# Designing a nanobody against a 16S rRNA methyltransferase

The target was a 16S rRNA methyltransferase, and the binder was a nanobody of 119 residues.

Target sequence: MNEHYFSQNPEVEHDFHEIVVELRGRKYIFLTDAGVFSRKRIDRGTELLIKAMQIKLSDKVLDMGCGYGPIGIVAADLALEGQVVMVDINQRAVELAKENLERNCITNARVILSDGFSNVEDKDFDVILMNPPFRAGKKVVYPLIEKSREHLKPGGLLYTVCRTRQGAKSLAKKIEKVFGEVDEVDKGSGYRVYCGIKR

Starting design: EVQLVESGGGLVQPGGSLTLSCAASGFTLSDFVTAWYRQAPGKKRELVAGILKKGGTLYMDSVKGRFTISRDNAKNSVYLQMNSLRAEDTAVYYCATPYEDPDPSEQVWGQGTLVTVSS

All structures and binding changes here were computed, not measured, and reflect how a structure prediction model rated each variant's interface. Residues are numbered sequentially along each chain, not by an antibody scheme.

The starting design leaned on both its CDR loops and its framework. V33 in CDR1 and L52 and K53 in CDR2 gathered around E102 on a target helix, while L58 lay against the target's N104 and C105. In CDR3, P98 and Q107 met the target's loop at T107, and P104 touched its R110. Framework residues Y37, R45 and W109 surrounded the target's L80, M60 rested on its R26, and D61 formed a salt bridge with its K27.

Each variant was made from the best nanobody so far, called the working design, and compared with it.

1. L58D put an aspartate in CDR2, where leucine had rested on the target's N104 and C105. The variant ranked far lower and was dropped. The model could no longer place the nanobody with confidence, probably because a short, charged side chain was a poor substitute for hydrophobic packing.

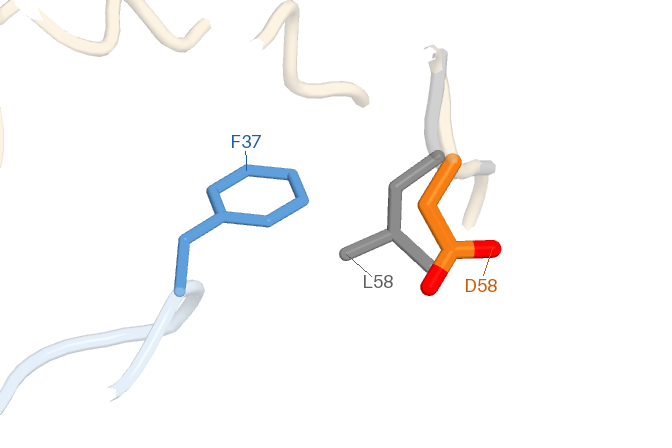
L58D near target F37, with the old binder laid onto the new pose, the old side chain in gray, the new one in orange and target residues in blue. Throughout, dashed lines are the polar contacts of just the one model drawn; the text counts only contacts that most of the models share.

2. S105F replaced a CDR3 serine that only grazed the target's Q83, T107, N108 and R110. It was predicted to boost binding and became the working design. The phenylalanine lay across target N108, A109 and R110, and framework L47 gained contact with target C105. The ring likely covered surface that serine was too small to reach.

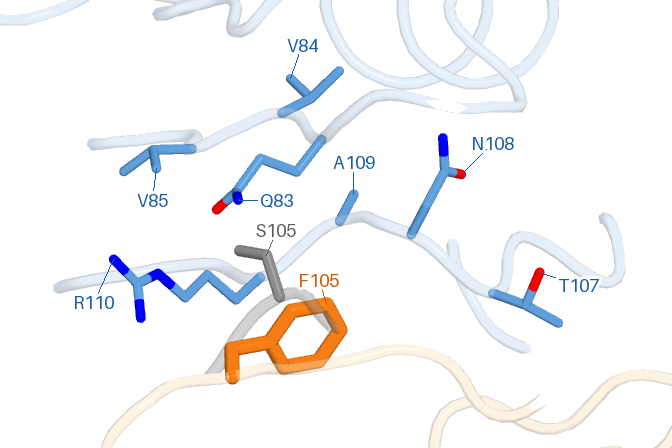
S105F with target Q83 to V85 and T107 to R110.

3. Q107R changed a CDR3 glutamine that touched the target's T107 and N108 and hydrogen-bonded to T107's side chain and backbone. Predicted affinity stayed about level, so glutamine remained. Arginine kept the packing and one bond to T107 and reached the backbone of target L80. That may have been offset by losses elsewhere: D61's salt bridge with target K27 and W109's contact with L80.

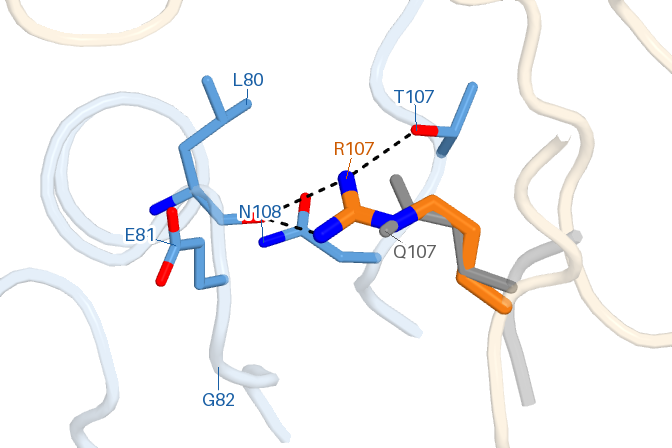
Q107R with target L80 to G82, T107 and N108.

4. Q107L put leucine in place of the same glutamine, the hydrogen-bonding partner of target T107. It was expected to reduce affinity sharply and was set aside. No reliable binding pose emerged. Unlike glutamine and arginine, leucine has no side-chain group that can hydrogen-bond, which suggests that this site needed one.

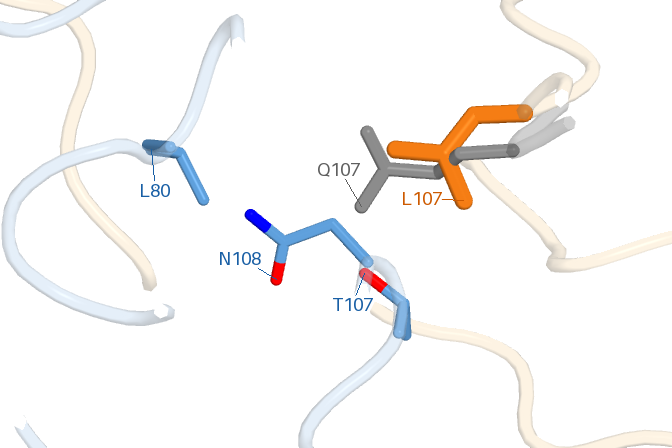
Q107L with target L80, T107 and N108.

5. K53R exchanged a CDR2 lysine that lay against the target's E102 and made a backbone hydrogen bond to it. Predicted affinity increased, and R53 joined F105 in the working design. Arginine preserved both contacts and added a salt bridge with E102, which plausibly helped in this version of the loop.

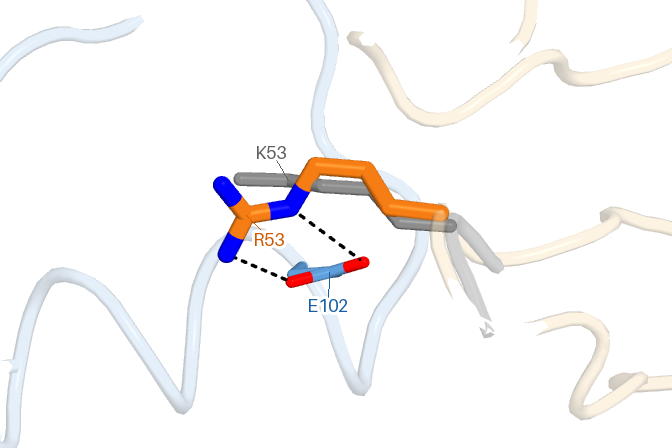
K53R with target E102.

6. A96Q+F105W+Q107S altered three CDR3 residues. A96 had brushed target T107, F105 had covered N108 to R110, and Q107 had bonded to T107. The combination ranked far lower and was discarded. The pose became uncertain, and no single substitution could be blamed, although losing the glutamine had already proved costly in variant 4.

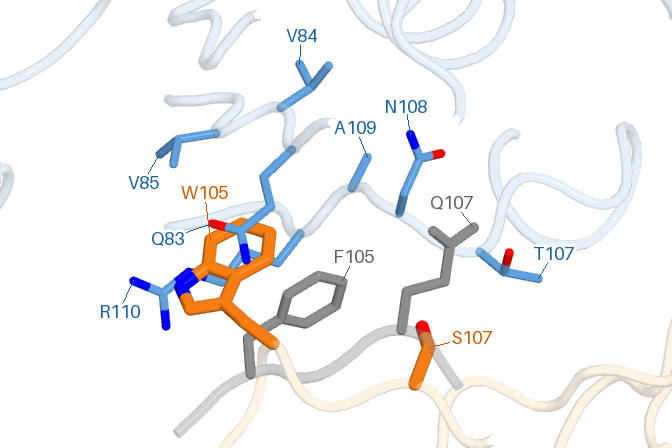
F105W and Q107S with target Q83 to V85 and T107 to R110.

7. Q107N shortened the glutamine beside target T107 and N108 by one carbon while keeping its amide. It was predicted to diminish binding greatly, and Q107 stayed. Asparagine made the same hydrogen bond and touched the same residues, so the contacts did not explain the drop. Since arginine was tolerated, length may have mattered as well as polarity.

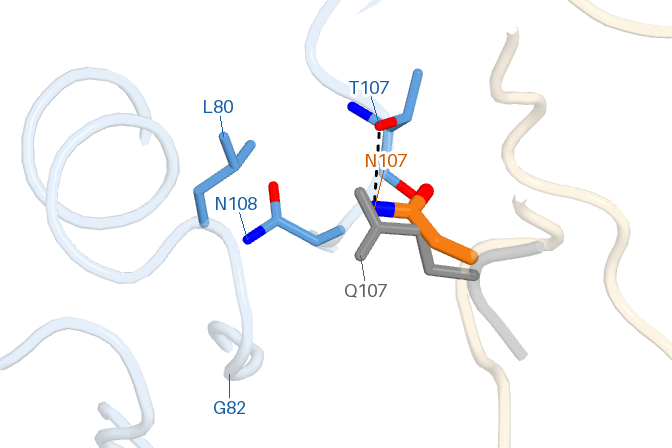
Q107N with target L80, G82, T107 and N108.

8. A96Y placed a tyrosine at the base of CDR3, where alanine made only glancing contact with target T107. Predicted affinity decreased steeply, so alanine was retained. The model found no convincing arrangement of the two proteins, perhaps because there was no room for a large ring.

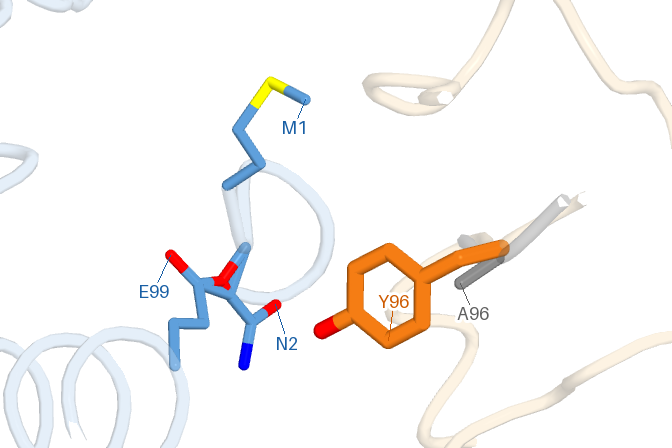
A96Y with target M1, N2 and E99, with the old binder laid onto the new pose.

9. L52T swapped a CDR2 leucine that leaned on the target's E102 for threonine. This variant ranked higher and was carried forward. Threonine touched the same residue, leaving no obvious explanation in the contacts. A polar side chain may simply have been a better neighbor for the charged glutamate.

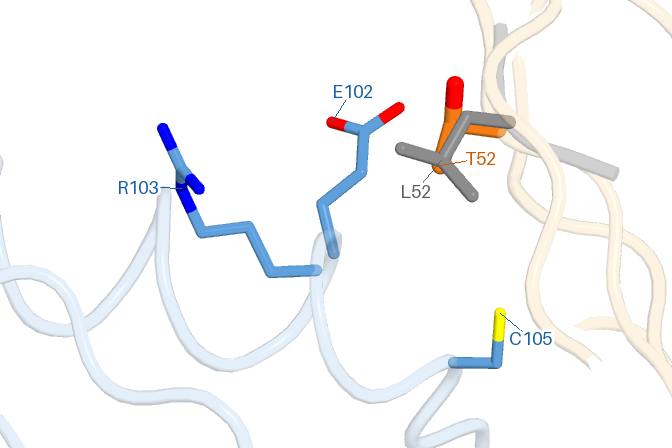
L52T with target E102, R103 and C105.

10. F105Y added a hydroxyl to the ring that covered the target's N108, A109 and R110. The substitution was expected to reduce affinity and was not kept. Tyrosine held on to R110 alone, although the nanobody's Q107 gained a hydrogen bond to the backbone of target L80. Accommodating the hydroxyl may have shifted the ring off part of its patch.

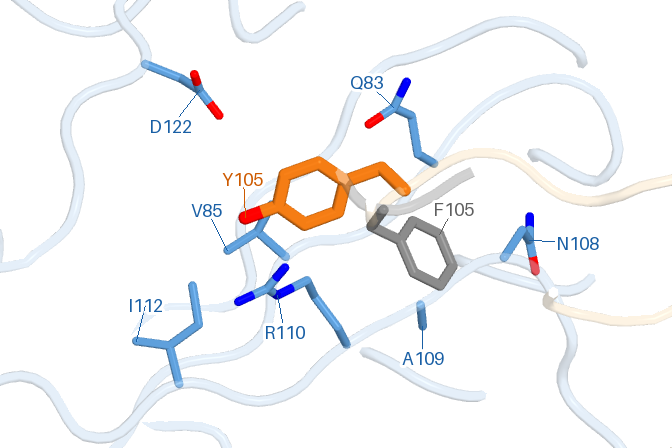
F105Y with target Q83, V85, N108 to R110, I112 and D122.

11. T52S+P104R+E106I changed the threonine touching target E102 and two CDR3 residues that had no consistent target contact at this stage. Together they were expected to enhance affinity, and all three entered the working design. S52 only skimmed E102, R104 and I106 made no lasting contact, and Q107 gained the bond to target L80's backbone. The benefit may have come indirectly, through loop shape or charge, and could not be assigned to any one substitution.

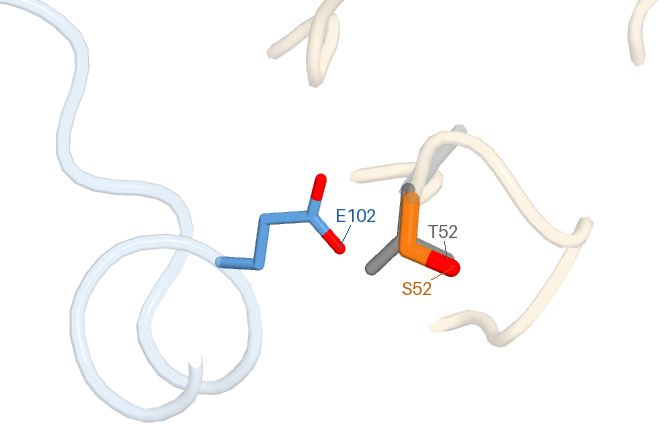
T52S with target E102.

12. F105M traded the ring lying on target N108, A109 and R110 for a flexible hydrophobic chain. Predicted affinity decreased, and phenylalanine stayed. Methionine reached the same three residues and the nanobody's S52 settled against target E102, but Q107 lost its bond to L80. A rigid ring may have positioned CDR3 better.

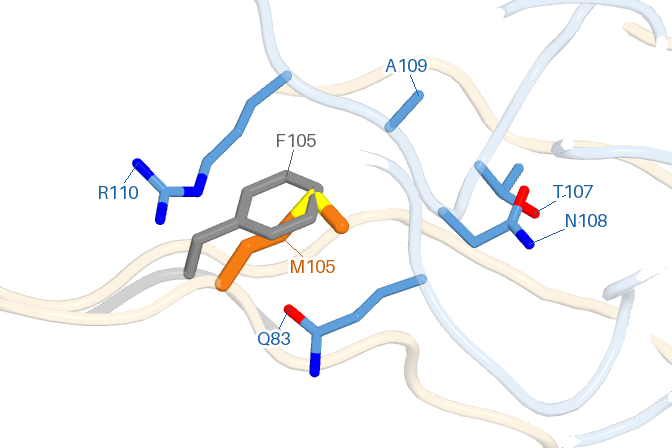
F105M with target Q83 and T107 to R110.

13. S52R brought a long, positive side chain to where serine had hardly reached target E102. The ranking was essentially unchanged, and serine was kept. Arginine lay against target E102 and R103 and hydrogen-bonded to their backbones, while framework L47 lost contact with target C105. The gains and the loss may have canceled out.

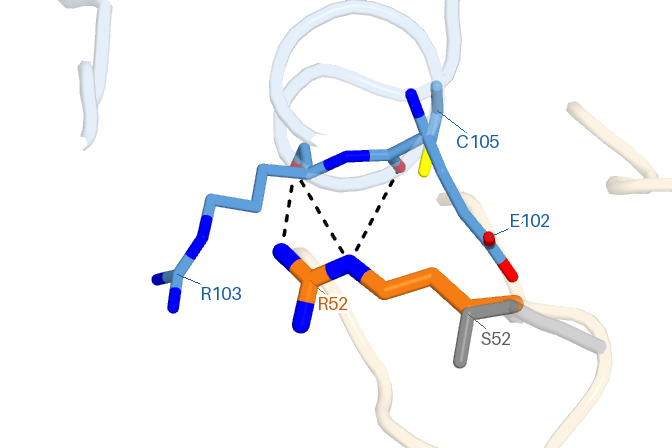
S52R with target E102, R103 and C105.

14. R53K restored lysine in place of the arginine that formed a salt bridge with target E102. It made little difference to predicted binding, so R53 remained. Lysine touched E102 and made a backbone hydrogen bond but no salt bridge, while the nanobody's E100 paired with target R110. That new pair may have compensated, or arginine's earlier advantage may have depended on residues that had since changed.

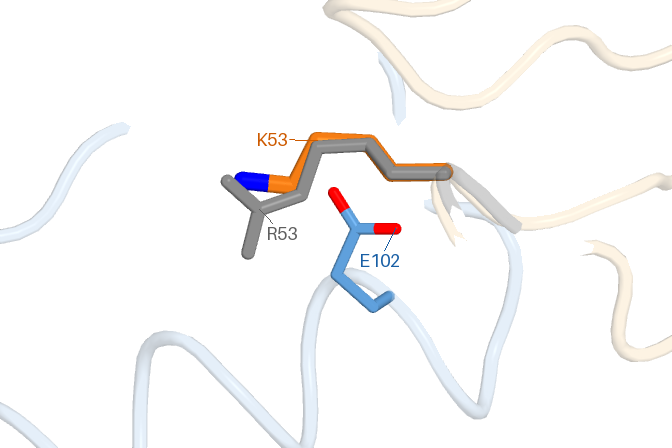
R53K with target E102.

15. P98D replaced a CDR3 proline that sat against the target's T107. The variant ranked lower and was left behind. Aspartate still touched T107, and F105 gained a backbone hydrogen bond to target Q83, but L47 lost target C105 and Q107 lost its bond to target L80. Proline's rigidity probably helped hold the loop in a useful shape.

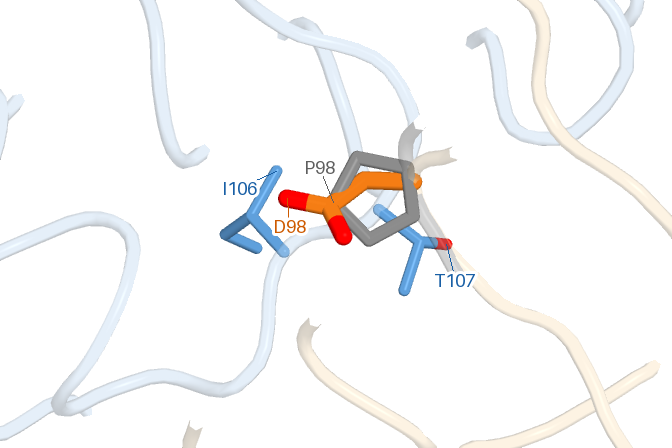
P98D with target I106 and T107.

16. S52E+E100T+P102G changed three nanobody residues: S52 had lightly touched target E102, E100 had grazed target R110, and P102 had no regular partner. Predicted affinity held roughly steady, and the working design stood. E52 lay against target E102, close to both its negative charge and that of E99. The nanobody's V33 also gained contact with E102, while T100 and G102 made no consistent contact. Any repulsion was apparently mild or balanced by the other changes.

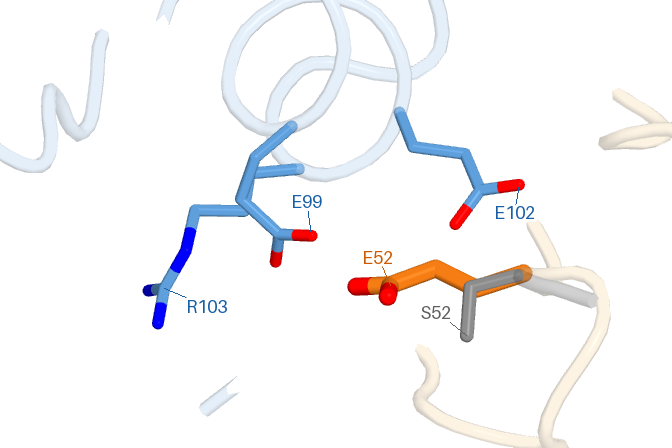
S52E with target E99, E102 and R103.

The best design overall was variant 11, which differed from the start by L52S+K53R+P104R+S105F+E106I. It ranked far higher than the starting design, and its interface was predicted with confidence.

Final design: EVQLVESGGGLVQPGGSLTLSCAASGFTLSDFVTAWYRQAPGKKRELVAGISRKGGTLYMDSVKGRFTISRDNAKNSVYLQMNSLRAEDTAVYYCATPYEDPDRFIQVWGQGTLVTVSS

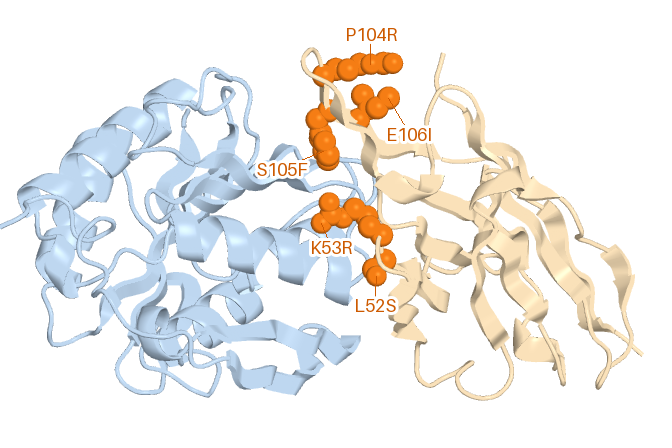
The whole final complex, with the target in pale blue, the nanobody in pale orange and the side chains that differ from the start as orange spheres.

Against this target, the predictions favor a CDR3 that fits closely along the target's T107 to R110. They prefer phenylalanine at nanobody position 105 over serine, tyrosine or methionine. They also favor a long, hydrogen-bonding side chain at 107, either glutamine or arginine, along with proline at 98 and a small residue at 96.

In CDR2, they favor leucine at 58 against the target's N104 and C105, and a positive residue at 53 beside its E102, with arginine matching or beating lysine. Position 52 appears to accept polar side chains of many sizes. The framework contacts with target L80, C105, R26 and K27 complete the modelled interface, though the residues making them were never varied. The changes to avoid are aspartate at 58 or 98, bulk at 96, and a shorter or nonpolar side chain at 107.